# Substitutions in a minibinder against a Rhizobium DUF6074 family protein

Target, a DUF6074 family protein from Rhizobium (possibly one domain of it): MSTGKHTTIPHLSWPAPECRIIAFPMVKRVRKIRETAVKWLEKPTERSADHYERQVTEAMETGLKKLGLPDSEVGEQIAAFWSAVDREARRLMDAQQWQG

Starting minibinder: SSGMTDEEKLAKLMERMEAQKEYALEVLDDNDVSEERKEEFKKEFEEMEEFVRENVPLVDPQELTSSFFSLLAEFLQ

Folding the sequences together gives this model.
Amino acid sequence: MSTGKHTTIPHLSWPAPECRIIAFPMVKRVRKIRETAVKWLEKPTERSADHYERQVTEAMETGLKKLGLPDSEVGEQIAAFWSAVDREARRLMDAQQWQG
Amino acid sequence: SSGMTDEEKLAKLMERMEAQKEYALEVLDDNDVSEERKEEFKKEFEEMEEFVRENVPLVDPQELTSSFFSLLAEFLQ
């Protein structure tokens, strides 16, 4: 206690200082991913879809930075999110082919 | 040296944690997590907030954010 450097409380485990931040939760936004895929596919033109993508990306970037994520992790999370959206969009398009 | 005062650091950490709490609750809703589990998350998060308030000089902001995501991941399993 004399140094004041002890950061661990007994019932909480505090990670070691050398750990990089790994932002996992964006790919776990299952409902957000699905909703985004639907709205993205509903855009009537490639230009409007690109604009929507940019709009969503900018909002996510701002929100993730507020959480304390460094820029590199923000970029990785956004890339992973759009990968998941693209995968879901492909699934939706395959389903719509059967139903016309 | 030219660093932030403890009071200024605490204010910034609490602002970040408020955003973290709001984000986490949205994520839990996205995954249809029960109200009971969300209340458990809030209790754990409150313990983190108390730790920060009591130990401001010792808190590494990057470690705080890492701990937050670790906690959130635990509740998404």
């Amino acid at each position: 206690m004399s140094t004041g450097k002890h950061t661990t409380i007994p019932h909480l485990s505090w990670p070691a200082p050398e750990c990089r931040i790994i932002a996992f939760p964006m790919v776990k936004r299952v409902r957000k991913i699905r909703e985004t895929a639907v709205k993205w596919l509903e855009k009537p033109t490639e230009r409007s879809a690109d604009h929507y993508e940019r709009q969503v990306t900018e909002a996510m970037e701002t929100g993730l930075k507020k959480l304390g994520l460094p820029d590199s992790e923000v970029g990785e999370q956004i890339a992973a999110f759009w990968s998941a959206v693209d995968r879901e969009a492909r699934r939706l398009m395959d389903a719509q082919q059967w139903q016309g | 040296s030219s660093g932030m005062t403890d009071e200024e650091k605490l204010a910034k950490l609490m602002e970040r944690m408020e955003a973290q709490k709001e984000y986490a609750l949205e994520v839990l809703d996205d995954n249809d997590v029960s109200e009971e589990r969300k209340e458990e998350f809030k209790k754990e998060f409150e313990e983190m907030e108390e730790f920060v308030r009591e130990n401001v000089p010792l808190v590494d902001p990057q470690e705080l954010t890492s701990s937050f995501f670790s906690l959130l991941a635990e509740f998404l399993q």

All structures and binding effects were computed with a model, and none was measured.

## The contacts around target L67, P25 and R29

Step 1 made the binder substitutions V27R and T65S, and the predicted change in binding was a large decrease. V27, in helix 1, had packed against target R29, while T65, in helix 3, had hydrogen-bonded to the target L67 backbone and touched G68. The variant could not be placed reliably. Arginine may have repelled R29, and serine lacked threonine's methyl group for packing. The starting design remained the incumbent.

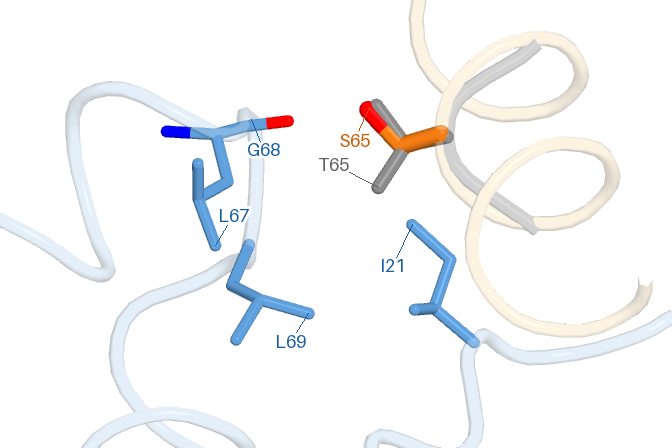
T65S laid onto the earlier pose near target L67 and G68, with the old side chain gray, the new one orange and target residues blue. In every panel, a dashed line is a polar contact in that particular model; a bond that most other predictions lack is treated as absent in the text.

For M48F and T65V in step 2, the bottom line was much poorer predicted binding. M48, in helix 2, had made no consistent contact, and the variant's position was uncertain. Valine kept threonine's shape but lacked the hydroxyl suited to the target L67 backbone, although the bulkier F48 might also have disturbed the binder's fold.

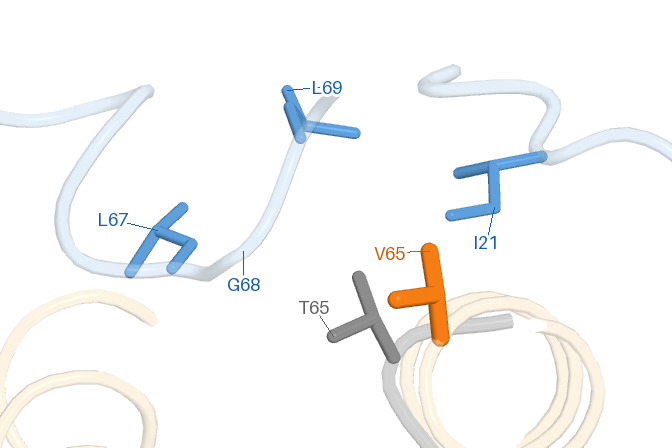
T65V laid onto the earlier pose near target L67 and G68.

Step 3 paired E63K with F69Y in helix 3, and predicted affinity was severely compromised. E63 had no lasting contact, whereas F69 had rested on target P25, L67 and L69. No dependable complex emerged. A hydroxyl may have been unwelcome on that nonpolar patch, but the charge reversal could have contributed.

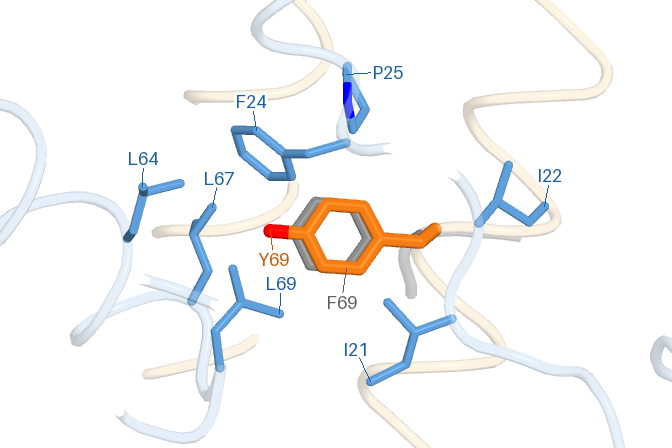
F69Y near target P25, L67 and L69.

With R16K, E22K and Y23F in step 4, all in helix 1, predicted binding stayed put. K16 kept arginine's contact with target L67 but lost G68, and position 22 remained off the interface. F23 covered target P25, M26 and L67 as tyrosine had, suggesting that the ring mattered more than its hydroxyl. The incumbent was retained.

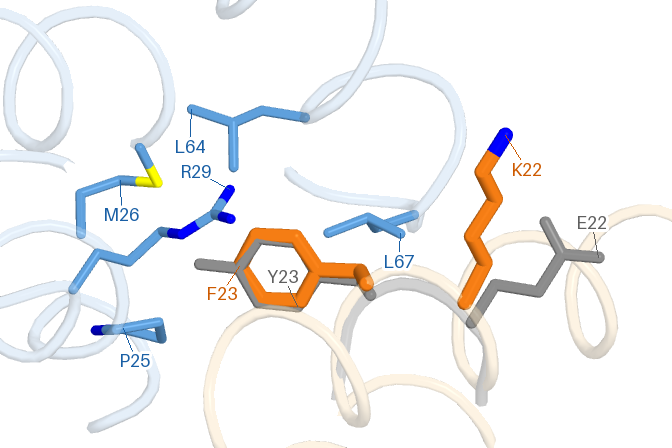
Y23F and E22K near target P25, M26, R29 and L67.

## The end of helix 1 and the neighboring nonpolar patch

The step 5 variant, D30E with N31Y, was predicted to bind less well than the incumbent. D30 had packed against target R29 and R31 and formed a salt bridge with R29, and N31 had hydrogen-bonded to the target K28 backbone. The new arrangement was unresolved. Glutamate preserved the charge, so its extra length or the bulk of tyrosine may have spoiled a close polar fit.

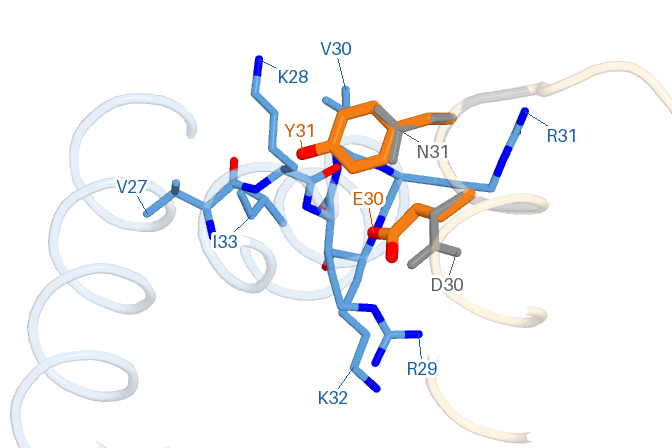
D30E and N31Y laid onto the earlier pose beside target K28, R29 and R31.

With A11K and Y23F in place in step 6, modelled binding was stronger, and the variant became the incumbent. Position 11, in helix 1, made no stable contact before or after. The binder shifted, leaving F23 against target M26 and L67 but off P25. Phenylalanine plausibly suited these nonpolar neighbors, yet Y23F had also been in the neutral step 4, and the contacts did not explain the gain.

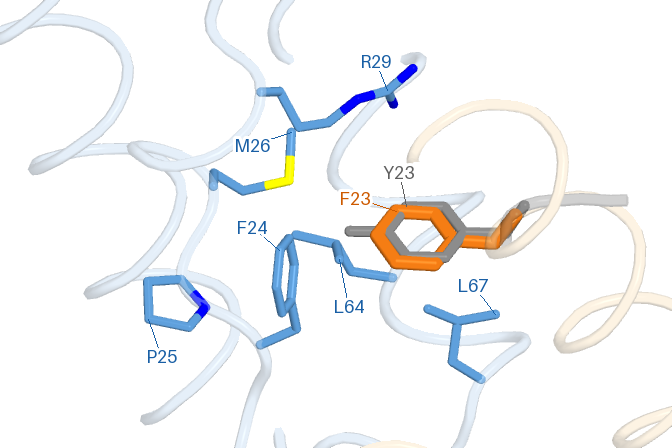
Y23F near target P25, M26 and L67.

For D30I, D32Q and Q62Y in step 7, the computed change in binding was a steep decrease. D30 and the loop residue D32 had formed salt bridges with target R29 and R31, respectively, while Q62 in helix 3 had no regular partner. The model found no convincing placement. Removing negative charge opposite these arginines was the likeliest cause.

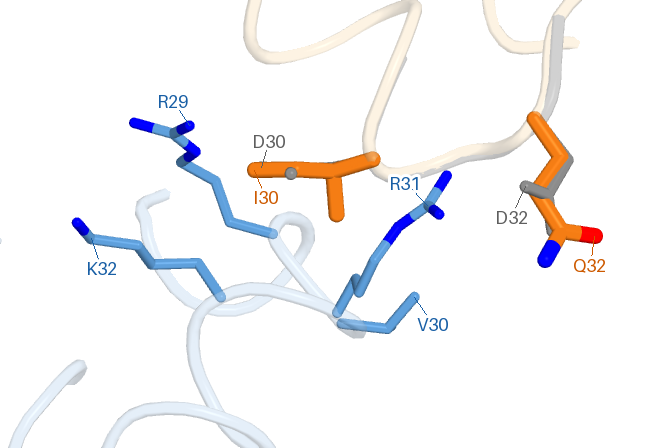
D30I and D32Q laid onto the earlier pose beside target R29 and R31.

Step 8 made F69L alone, and the result was improved predicted binding. In the incumbent, binder F69 had contacted target I22, L67 and L69. The leucine lay against target P25 instead, and as the binder shifted, its F51 in helix 2 moved from target W14 to I9 and P10. A smaller, still hydrophobic side chain apparently let the binder seat better. This variant became the incumbent.

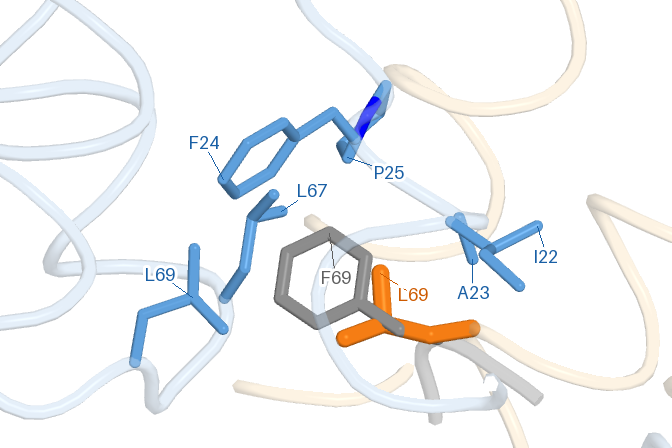
F69L among target I22, P25, L67 and L69.

Step 9 combined R16Q, F23L and D30K, and expected affinity was badly compromised. R16 had packed on target L67 and G68, F23 on target P25, M26, L64 and L67, and D30 had paired with target R29. The variant had no reliable orientation. Lysine would have brought positive charge to the arginines, and the smaller residues at 16 and 23 may have weakened packing.

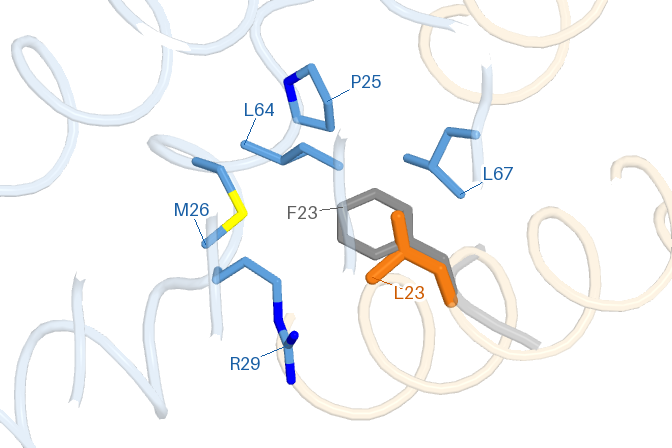
F23L laid onto the earlier pose near target P25, M26, L64 and L67.

## Helix 3 and the margins of the interface

Under F68H, L71K and L76D in step 10, predicted binding went down sharply. Within helix 3, F68 had only grazed target L67, L71 had no persistent contact, and L76 had packed against target K28. The complex was left uncertain. Although aspartate might have attracted K28, exchanging these hydrophobic residues for polar ones may have cost packing against the target or within the binder.

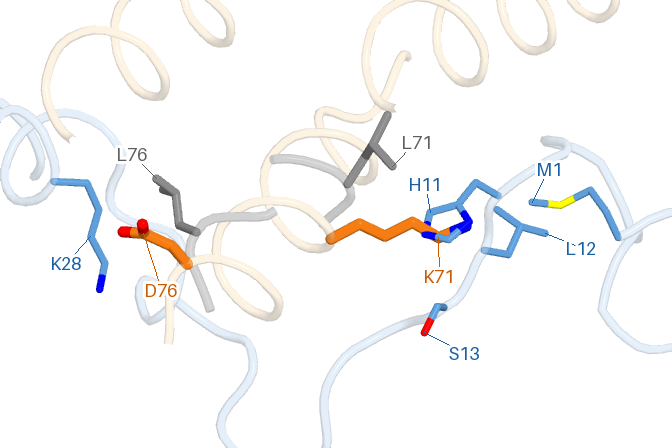
L76D and L71K laid onto the earlier pose near target L12, S13 and K28.

In step 11, N31V, L72I and E74N gave an interface predicted to be worse than the incumbent's. V31 still touched target K28 but could not make asparagine's hydrogen bond to its backbone. In helix 3, I72 lost leucine's faint contact with target P25, and N74 brushed target P15. Binder D30 gained a hydrogen bond to the target K32 backbone and binder S67 met target W14, but these apparently did not compensate.

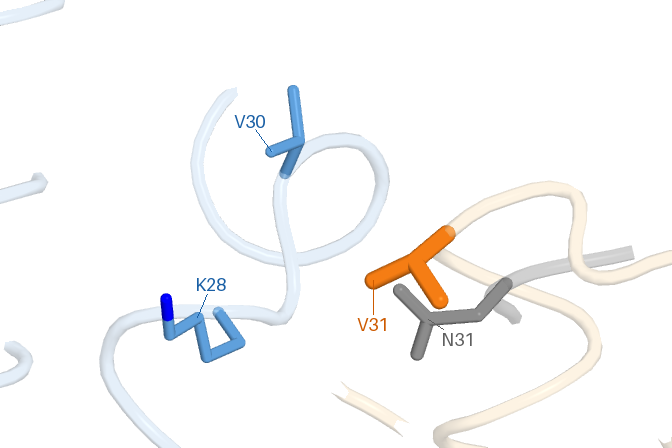
N31V beside target K28 and V30.

With E26D, F51Y and E63D in step 12, modelled binding was about the same, and the incumbent stayed. In helix 1, the shorter D26 scarcely reached target R29, with which glutamate had formed a salt bridge. The binder shifted, Y51 packed on target W14 instead of I9 and P10, and position 63 remained unengaged. Either the salt bridge was dispensable or the new aromatic contact offset its loss.

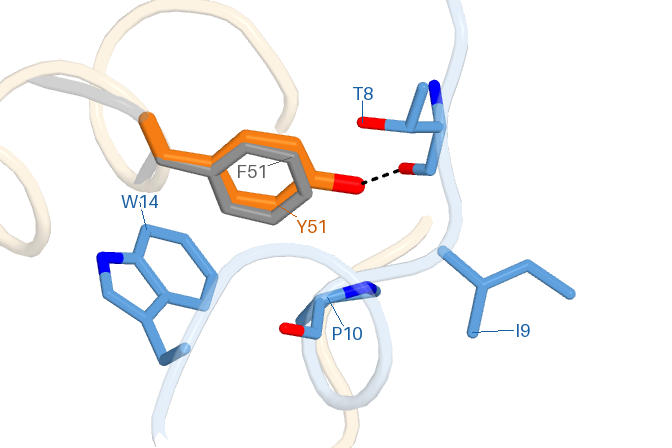
F51Y near target I9, P10 and W14, with the old binder laid onto the new pose.

The predicted effect of E26G and F68L in step 13 was a large decrease in binding. E26 had paired with target R29, F68 had lightly touched target L67, and the variant could not be positioned with confidence. Since step 12 had tolerated losing that salt bridge, other explanations included the complete loss of charge, glycine loosening helix 1, or the missing ring at 68.

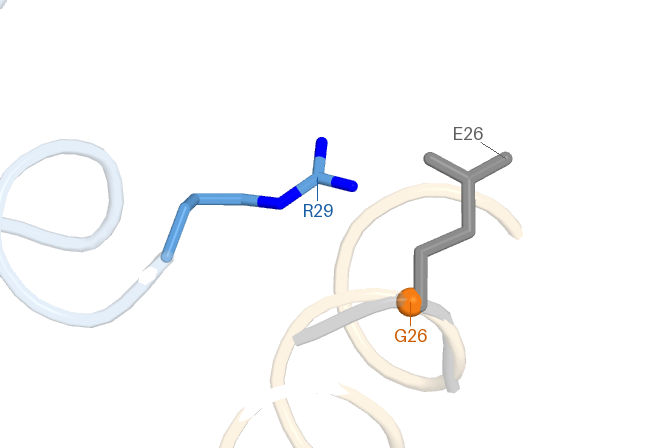
E26G laid onto the earlier pose beside target R29.

For R16I, E63Y and F68V in step 14, the outcome was far poorer predicted binding. R16 and F68 had both adjoined target L67, whereas E63 had no settled contact. No trustworthy structure of the complex resulted. Isoleucine and valine are shorter, β-branched residues that favor helices less, which may have disrupted this region.

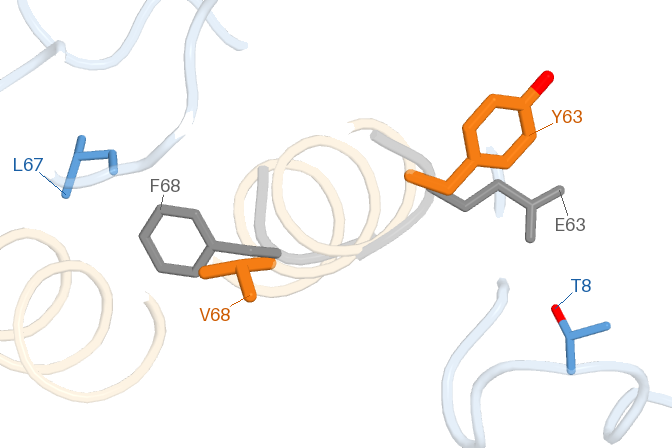
E63Y and F68V laid onto the earlier pose near target T8 and L67.

Step 15 introduced E74Q and L76K, and computed affinity was heavily compromised. Position 74 had no sustained contact in either form. K76 still packed on target K28 but brought a like charge close to it, and binder F51 lost target P10. Repulsion was plausible, though the loss with aspartate in step 10 was also consistent with a need for hydrophobicity at 76.

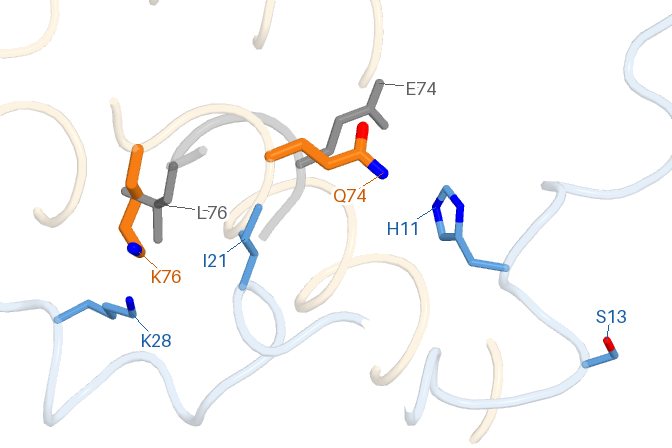
L76K and E74Q near target H11, S13 and K28.

## The faces opposite target G68 and F24

With R16N and E63D in step 16, predicted binding fell steeply. R16 had lain along target L67 and G68, E63 had been unengaged, and the variant's placement was unreliable. Because E63D had been tolerated in step 12, R16N was the likelier cause. Asparagine lacked both the reach and the positive charge shared by arginine and the lysine of step 4.

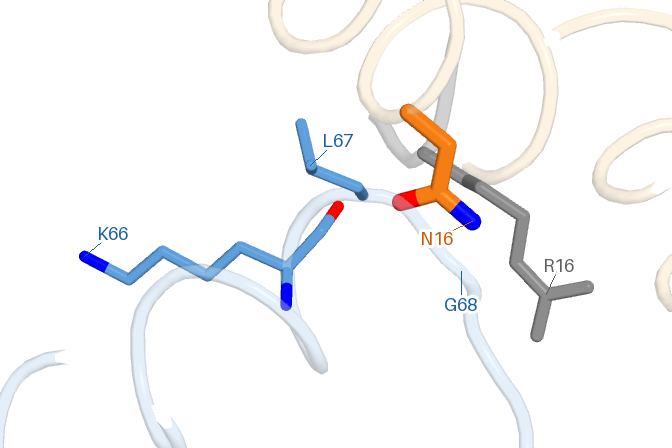
R16N near target K66, L67 and G68.

In step 17, A24G, Q62E and E74Q gave an interface predicted to be better than the incumbent's, and all were adopted. None of these positions, 24 in helix 1 or 62 and 74 in helix 3, held a contact before or after. However, binder L69, L72 and A73 newly packed against target F24. This added nonpolar packing may have underlain the gain, but the contacts did not show which substitution brought it about.

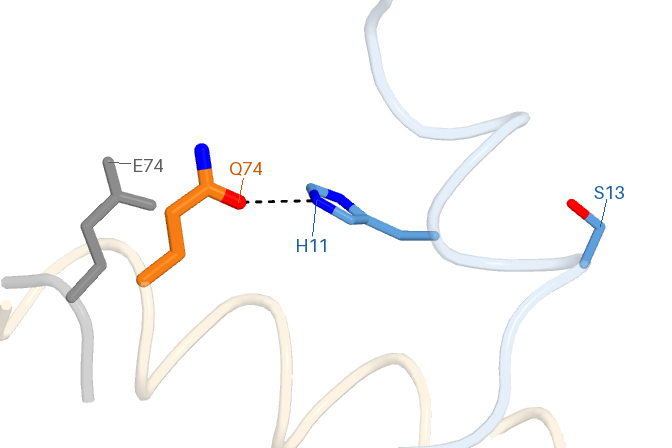
E74Q near target H11 and S13.

## The complete interface

The step 17 variant was the best overall and was predicted to bind far better than the starting design, in a confidently modelled complex. It carried A11K, Y23F, A24G, Q62E, F69L and E74Q, of which only F69L had been tested alone.

Final minibinder: SSGMTDEEKLKKLMERMEAQKEFGLEVLDDNDVSEERKEEFKKEFEEMEEFVRENVPLVDPEELTSSFLSLLAQFLQ

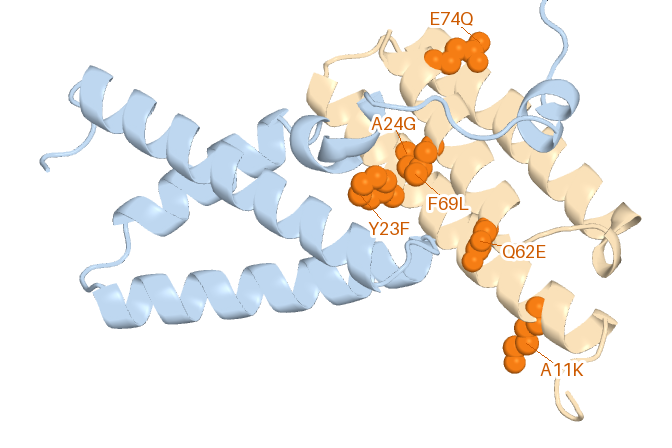
The final complex, with the target pale blue, the binder pale orange and side chains that differ from the start as orange spheres.

The predictions favored a nonpolar center bordered by well-matched polar residues. Binder F23 supplied a ring against target P25, M26 and L67. Binder L69, L72, A73 and L76 covered target F24, with leucine preferred to phenylalanine at 69. Beside target L67 and G68, the favored residues were a long basic side chain at binder position 16 and threonine at 65, with binder Q20 and T65 hydrogen-bonding to the L67 backbone. Acidic binder residues E26, D29 and D30 met target R29 and R31, and binder N31 bonded to the target K28 backbone.

The predictions disfavored positive charge opposite target K28, R29 and R31, removal of the acid at binder position 30, and either charge at 76. Variants that shortened R16 substantially or replaced N31, T65 or F68 also fared worse, although these changes were always accompanied by others and their individual costs remained uncertain.